# Antibody substitutions against a DUF1841 domain-containing protein

The surface this antibody Fv covered on its target, a bacterial DUF1841 domain-containing protein, was mostly helical, with hydrophobic side chains lying among charged and polar ones and a few loop residues completing the site. Every structure here, and every gain, loss or neutral result, was a computational estimate rather than a measurement.

Target sequence: MDHYNPLHAPDPAEWLELDEQERIGLVADYHDEAGIDLPNVKVHATMHAIVENQIALGDETPVRLKARQLMAQGLDRHEAIHAIASVLIKHIYDITKKPQGVGDPNQGYYAALRRLNARKWLRSG

Starting Fv: VH: QVQLVQSGAEVKKPGASVKVSCKASGYNFLVYAIHWVRQAPGQGLEWVGWILPMFGTTFYAQKFRGRVTMTRDTSISTAYMELSRLRSDDTAVYYCAREYLFLGYYDSAIDPWGRGTLVTVSS VL: QAVLTQPPSVSGAPGQRVTISCTGSSSNIGAGNYVHWYQQLPGTAPKLLIYENNERPSGVPDRFSGSKSGTSASLAITGLQAEDEADYYCQSWDDSLDGAVFGGGTQLTVL

In silico complex, binder last:
Amino acid sequence: MDHYNPLHAPDPAEWLELDEQERIGLVADYHDEAGIDLPNVKVHATMHAIVENQIALGDETPVRLKARQLMAQGLDRHEAIHAIASVLIKHIYDITKKPQGVGDPNQGYYAALRRLNARKWLRSG
Amino acid sequence: QVQLVQSGAEVKKPGASVKVSCKASGYNFLVYAIHWVRQAPGQGLEWVGWILPMFGTTFYAQKFRGRVTMTRDTSISTAYMELSRLRSDDTAVYYCAREYLFLGYYDSAIDPWGRGTLVTVSS
Amino acid sequence: QAVLTQPPSVSGAPGQRVTISCTGSSSNIGAGNYVHWYQQLPGTAPKLLIYENNERPSGVPDRFSGSKSGTSASLAITGLQAEDEADYYCQSWDDSLDGAVFGGGTQLTVL
Repeated sequence: MDHYNPLHAPDPAEWLELDEQERIGLVADYHDEAGIDLPNVKVHATMHAIVENQIALGDETPVRLKARQLMAQGLDRHEAIHAIASVLIKHIYDITKKPQGVGDPNQGYYAALRRLNARKWLRSG
Repeated sequence: QVQLVQSGAEVKKPGASVKVSCKASGYNFLVYAIHWVRQAPGQGLEWVGWILPMFGTTFYAQKFRGRVTMTRDTSISTAYMELSRLRSDDTAVYYCAREYLFLGYYDSAIDPWGRGTLVTVSS
Repeated sequence: QAVLTQPPSVSGAPGQRVTISCTGSSSNIGAGNYVHWYQQLPGTAPKLLIYENNERPSGVPDRFSGSKSGTSASLAITGLQAEDEADYYCQSWDDSLDGAVFGGGTQLTVL
């Protein structure tokens, strides 16, 4: 894979065969070429790539279904990814204040995703 | 208190592999990157790479790509660094260290550091 | 060769001021990336001394200070004390290498 456009889902097998540094680089290059001004570009690209990985895993996570729901609610695919990434970042921030619990560490993240919708995302900016 | 406890010293022959462990405590292991840095005897510090424990995301220095693997076991808050095809110039103290600030990843200081694991590669 | 250049050694008498330089390039310090400084006492692991160019972690005395300008950074130590005798390293991120880079280290001797 020599280019990436978040508006179109990459082939899941091809995406998952890349190493993580390549995936992050592809995402960062897209944002630069599109002229999208982001604070902390590399951290943003890392979170965006993690969301793409979760989508590529299909039914192993709830993330692909959430992305489709956000798009059905009026977001384009790139906006849907950013909305999901914002929930991921918030979850990571929130758990920095807690000791590591037992069970699935993603439970809180997935619970927050269930509450995410396009209207809430657009209202929060 | 944040602590990083590393496995003991290793002696290896050229061509072998070594796996160093780093057990974290006193903070949420999932959310801070773990860096690996080495120091050859009498030499300076050399960055090897980092791992994000929550997702297993890794980022390796170009010099080590293809020879290093960083992993973690989130159930025991332990990060690992494995270096293969060892050479005599891989003899060093290998440190794990935590990123200092939340979401620093790339442009972060690193603190605290483990005490280091001496890996000696000799024929 | 270290990517960031530091003098191999500096010295000073107790009570004096010393500075340690760290010279980078447009791909690291000159790209706007932060500079961090570490102190390594003999036989011990490094310890964070200065982060984000000029910030001190809790417990680091204010006689340690950092600055950055262009492609270079500097660590200043005032009121030099015997316990300051150590190795000092600067560190930044390099956008071309996609990795953290360290200076070669500076051995500080207190006379």

The prefixes H: and L: mark the binder's heavy and light chains, and unprefixed residues belong to the target. Numbering is sequential along each chain, not by an antibody scheme. Each candidate was built on and compared with the reference, meaning the best design up to that point.

## H:Y106L

When H:Y106L was modeled, the complex was strongly destabilized. In CDR-H3, H:Tyr106 had rested against Lys42 and Val43 and hydrogen-bonded to Thr46. The leucine candidate could not be placed reliably, so its contacts were unknown. Leucine is shorter and branched, and probably could not replace the flat surface of the ring. The starting design remained the reference.

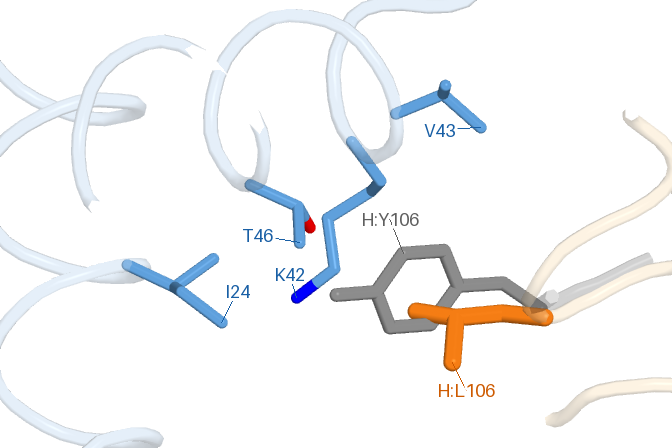
H:Y106L laid onto the earlier design's pose, with the old side chain in gray, the new one in orange, and target residues Ile24, Lys42, Val43 and Thr46 in blue. Throughout, dashed lines are the polar contacts of just the one model drawn; only those that persist from model to model count as bonds in the text.

## H:N28T

In this model, H:N28T appeared to leave the Fv far worse at binding. H:Asn28, in CDR-H1, had hydrogen-bonded to the backbone of Ile95 and Lys98 while touching Gln100. No dependable structure emerged with threonine, whose shorter side chain plausibly could not reproduce the amide's bonding geometry. Asparagine stayed.

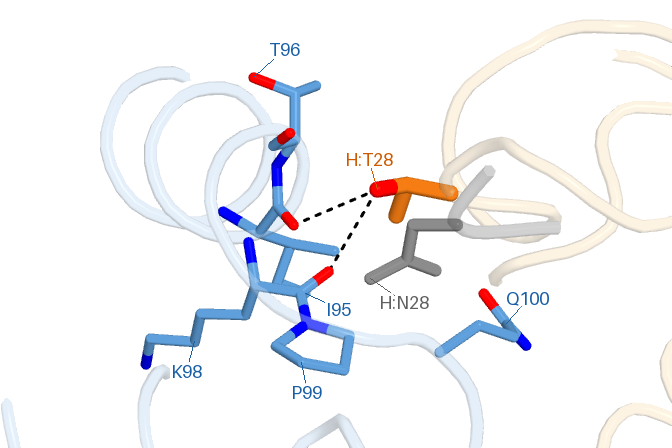
H:N28T beside target residues Ile95, Lys98 and Gln100.

## H:L30M

H:L30M was flagged for a possible large loss of predicted affinity. H:Leu30 of CDR-H1 had leaned on Gln100 and Pro105, whereas the methionine candidate's position on the target was uncertain. Both residues are hydrophobic, so leucine's compact, less flexible shape may have been what mattered. The substitution was dropped.

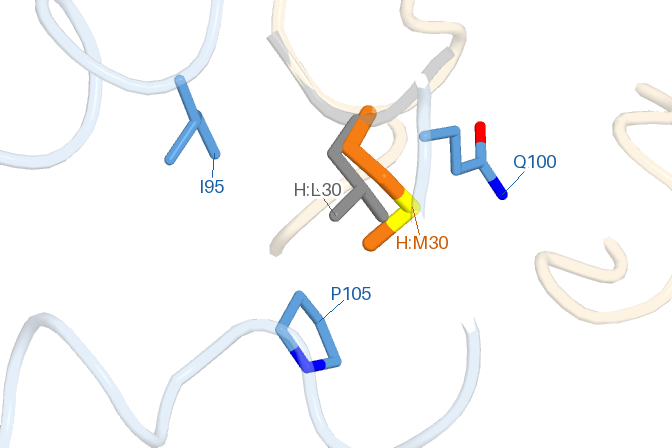
H:L30M with target residues Ile95, Gln100 and Pro105.

## H:V31I

As for H:V31I, the Fv was predicted to end up binding far worse. H:Val31, also in CDR-H1, had sat against Ile92, Ile95 and Thr96. Isoleucine's extra carbon may have crowded that helix, although there was no trustworthy pose in which to check. The reference did not change.

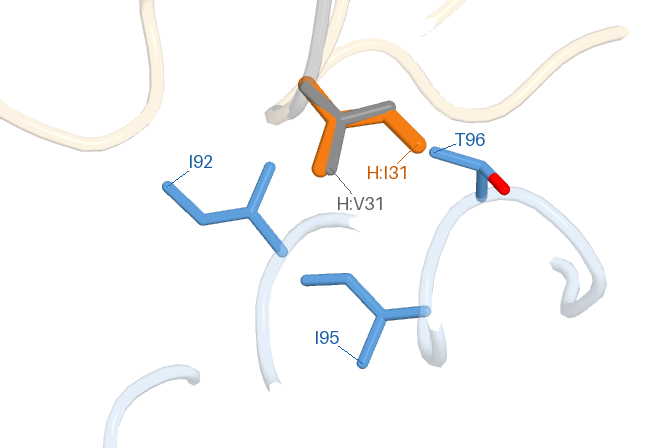
H:V31I laid onto the earlier design's pose, near target residues Ile92, Ile95 and Thr96.

## H:M54Y

Here's what H:M54Y did: it raised predicted affinity sharply. H:Met54, in CDR-H2, had only grazed His91, Ile92, Ile95, Pro105 and Asn106. Tyrosine settled against His91, Ile95, Pro105 and Asn106, and hydrogen-bonded to His91, Asn106 and the Pro105 backbone. Elsewhere, H:Leu103 gained contact with Val43.

A rigid ring with a polar tip seemed well matched to a site offering both nonpolar surface and hydrogen-bond partners. This candidate became the reference.

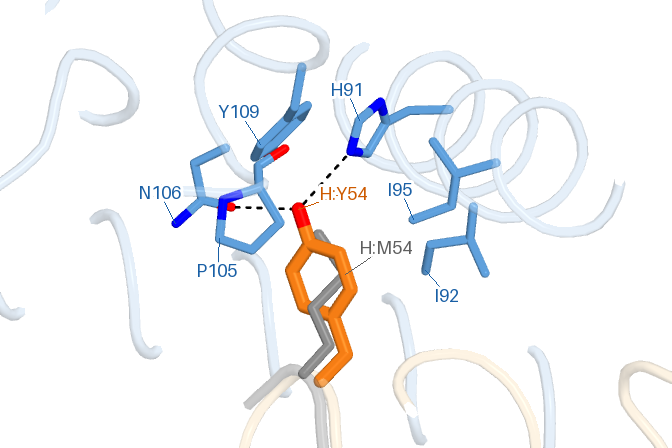
H:M54Y among target residues His91, Ile92, Ile95, Pro105 and Asn106.

## H:F102G

Modeling H:F102G left the complex much less stable. The ring of H:Phe102 in CDR-H3 had covered Ile92, Tyr93 and Thr96, and the glycine candidate gave no convincing bound arrangement. Glycine removes the side chain and loosens the backbone, and either effect could have contributed. Phenylalanine was retained.

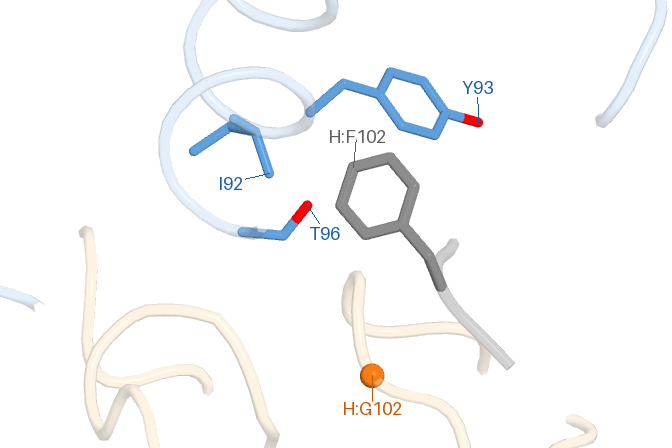
H:F102G facing target residues Ile92, Tyr93 and Thr96.

## H:V31A

In the model, H:V31A appeared to make the Fv better at binding. Alanine kept valine's contacts with Ile95 and Thr96 but gave up Ile92, while neighboring H:Leu30 gained contact with Ile95. Together with the isoleucine result, this suggested a tight spot where a smaller side chain let CDR-H1 sit more comfortably. H:V31A was carried forward alongside H:M54Y.

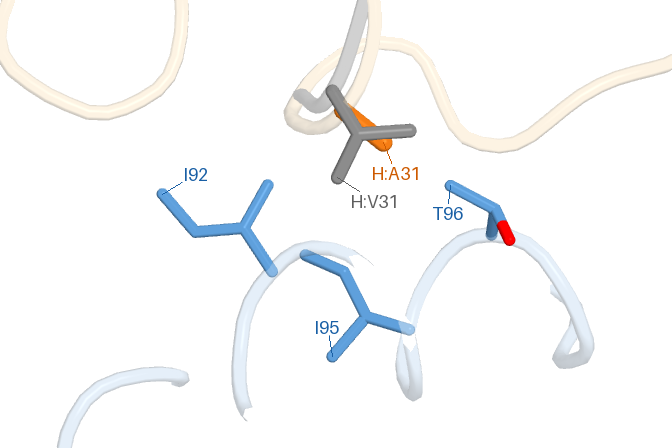
H:V31A next to target residues Ile92, Ile95 and Thr96.

## H:T57Q

The flag on H:T57Q was a possible no-op for predicted affinity. H:Thr57 in CDR-H2 had touched Glu20, and the longer glutamine reached Ile50 as well. The added contact brought no clear benefit, perhaps because holding a flexible side chain still has its own cost. The reference kept threonine.

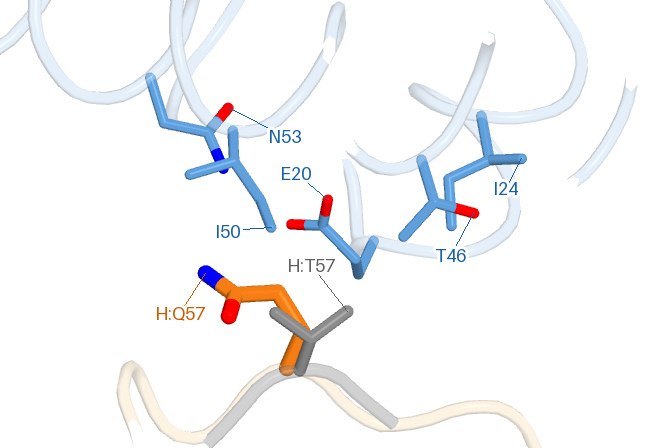
H:T57Q with target residues including Glu20, Ile24 and Ile50.

## H:Y54L

With H:Y54L, the Fv ended up with far weaker predicted binding. Leucine still met Ile92, Ile95 and Pro105, but lost tyrosine's packing against His91 and Asn106 and all of its hydrogen bonds. Hydrophobic contact alone was apparently a poor substitute at this partly polar site, and tyrosine stayed.

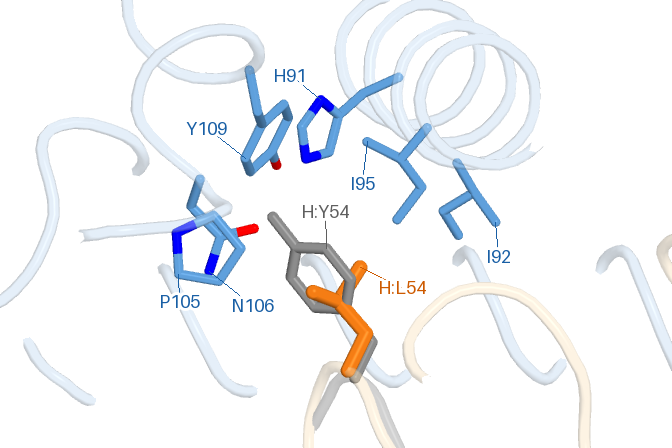
H:Y54L among target residues His91, Ile92, Ile95, Pro105 and Asn106.

## H:Y105L

What H:Y105L did was raise the computed affinity. H:Tyr105 in CDR-H3 had lain against Val43 and Met47. Leucine touched only Val43, but H:Leu103 now reached Met47 and Ile89. Removing the bulky ring may have let that nearby leucine fit the hydrophobic surface better, a benefit easily missed by inspecting only the substituted residue. H:Y105L joined the reference.

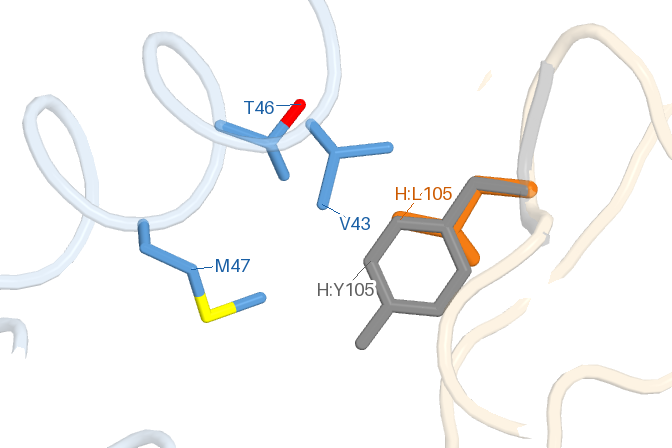
H:Y105L beside target residues Val43, Thr46 and Met47.

## H:G104P

When H:G104P was modeled, the stability of the complex was essentially unaffected. Glycine and proline alike only brushed Val43 from this CDR-H3 position, though H:Leu105 lost its own contact with Val43. The loop seemed to tolerate proline's backbone restriction without profiting from it, and glycine was kept.

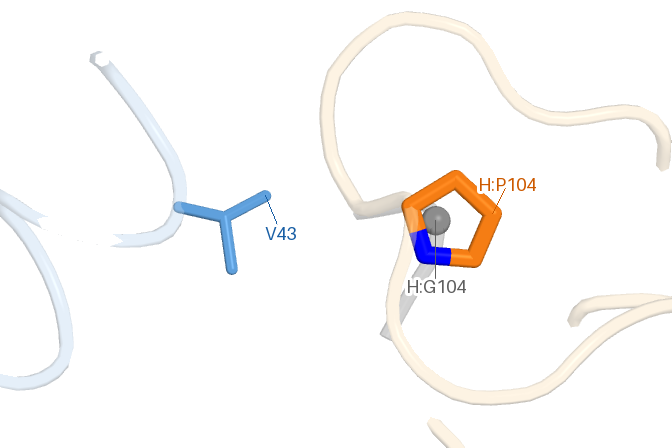
H:G104P near target residue Val43.

## H:Y54V

In this model, H:Y54V appeared to leave the Fv worse at binding. Of tyrosine's contacts, valine preserved only Ile92, and H:Leu103 also came away from Val43 and Ile89. Like leucine, valine presumably lacked the reach and polar group needed to engage His91 and Asn106. The reference stood.

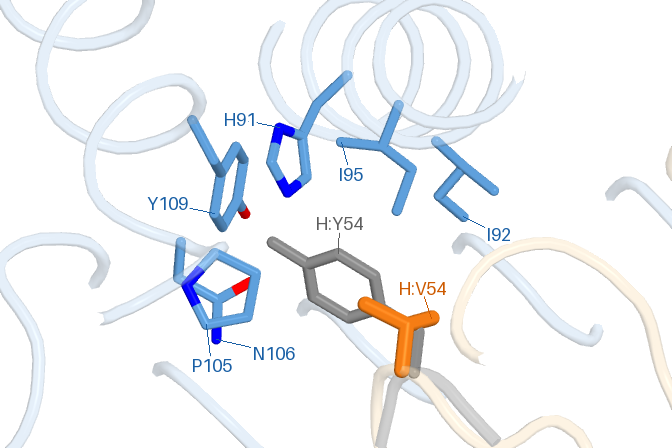
H:Y54V among target residues His91, Ile92, Ile95, Pro105 and Asn106.

## H:I110L

H:I110L was flagged as possibly neutral for predicted affinity. Neither isoleucine nor leucine made lasting contact with the target from this CDR-H3 position, so exchanging the isomers probably left the interface much as it was. The substitution was not carried forward.

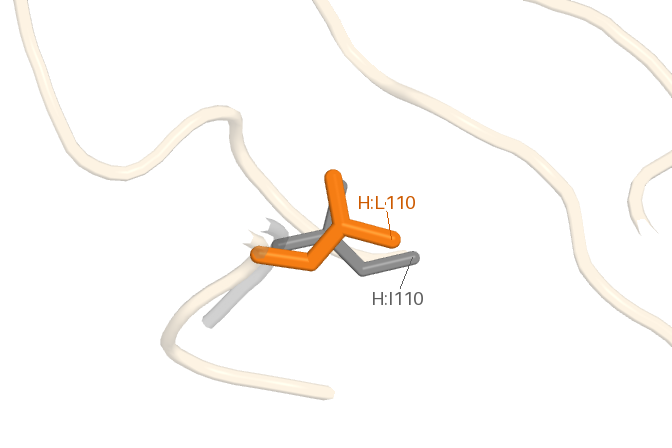
H:I110L, with no target residue close enough to be drawn.

## H:F59N

As for H:F59N, the Fv was predicted to bind worse. H:Phe59 in CDR-H2 had rested on Gln21. Asparagine kept that contact and added a hydrogen bond to the same residue, while H:Ala31 lost touch with Thr96. A new hydrogen bond has to compete with water, and this one may not have repaid the loss of the broad ring. Phenylalanine remained.

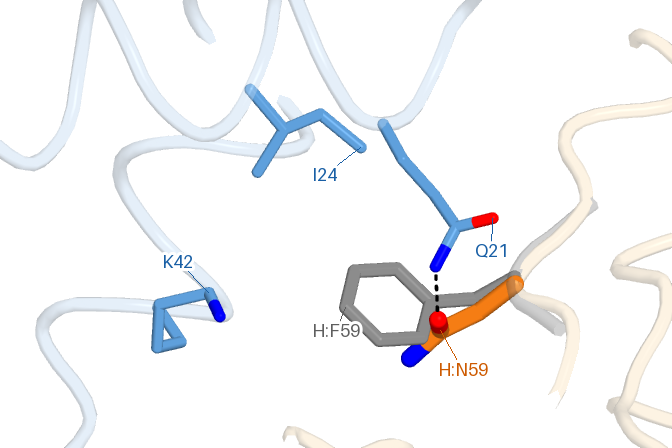
H:F59N with target residues Gln21, Ile24 and Lys42.

## H:Y106F

Here's what H:Y106F did: it left predicted affinity about unchanged. Phenylalanine preserved the packing against Lys42 and Val43 but lost the hydrogen bond to Thr46. Set beside the large predicted loss with leucine, this pointed to the aromatic ring, more than the hydroxyl, as the useful feature. The reference kept tyrosine.

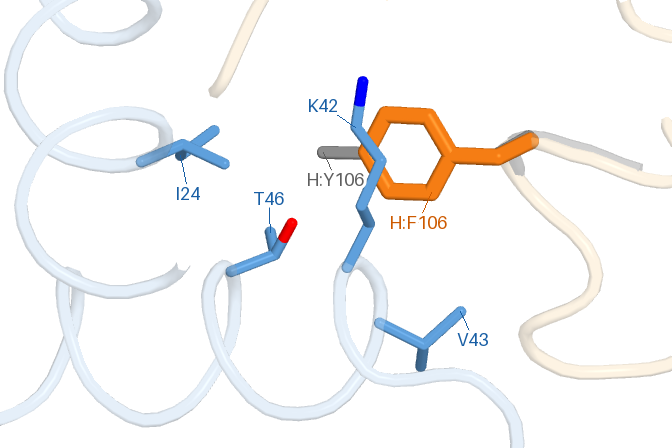
H:Y106F beside target residues Ile24, Lys42, Val43 and Thr46.

## The resulting design

The best design of the series carried H:V31A, H:M54Y and H:Y105L. It ranked far above the start, and its interface was predicted with confidence.

Final Fv: VH: QVQLVQSGAEVKKPGASVKVSCKASGYNFLAYAIHWVRQAPGQGLEWVGWILPYFGTTFYAQKFRGRVTMTRDTSISTAYMELSRLRSDDTAVYYCAREYLFLGLYDSAIDPWGRGTLVTVSS VL: QAVLTQPPSVSGAPGQRVTISCTGSSSNIGAGNYVHWYQQLPGTAPKLLIYENNERPSGVPDRFSGSKSGTSASLAITGLQAEDEADYYCQSWDDSLDGAVFGGGTQLTVL

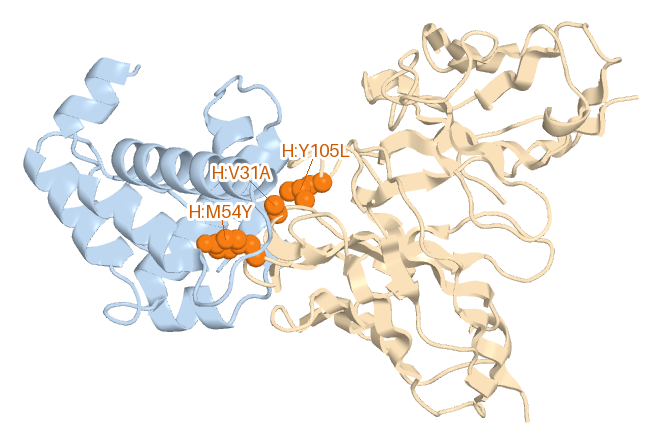
The whole final complex, with the target in pale blue, the binder in pale orange and the side chains that differ from the start as orange spheres.

## What this target wanted from a binder

The predictions favored aromatic side chains at several heavy-chain positions: H:Tyr54 packing and hydrogen-bonding around His91, Pro105 and Asn106, H:Phe102 over Ile92, Tyr93 and Thr96, and either tyrosine or phenylalanine at H:106 against Lys42 and Val43. Beside Gln21, H:Phe59 was preferred to asparagine.

Smaller residues were favored elsewhere, namely alanine at H:31 and leucine at H:105, the latter with H:Leu103 spanning Val43, Met47 and Ile89. CDR-H1 did best with the backbone-binding amide of H:Asn28 and the branched H:Leu30. H:Phe55 against Ile50 and Leu88, and the salt bridges from H:Arg65 to Asp19 and L:Asp98 to Lys42, were also present, but their importance went untested.

The substitutions tried at H:57, H:104 and H:110 made little difference. The predictions argued against aliphatic residues at H:54, removing the ring at H:59, H:102 or H:106, extra bulk at H:31, and even the mild-looking changes to threonine at H:28 and methionine at H:30.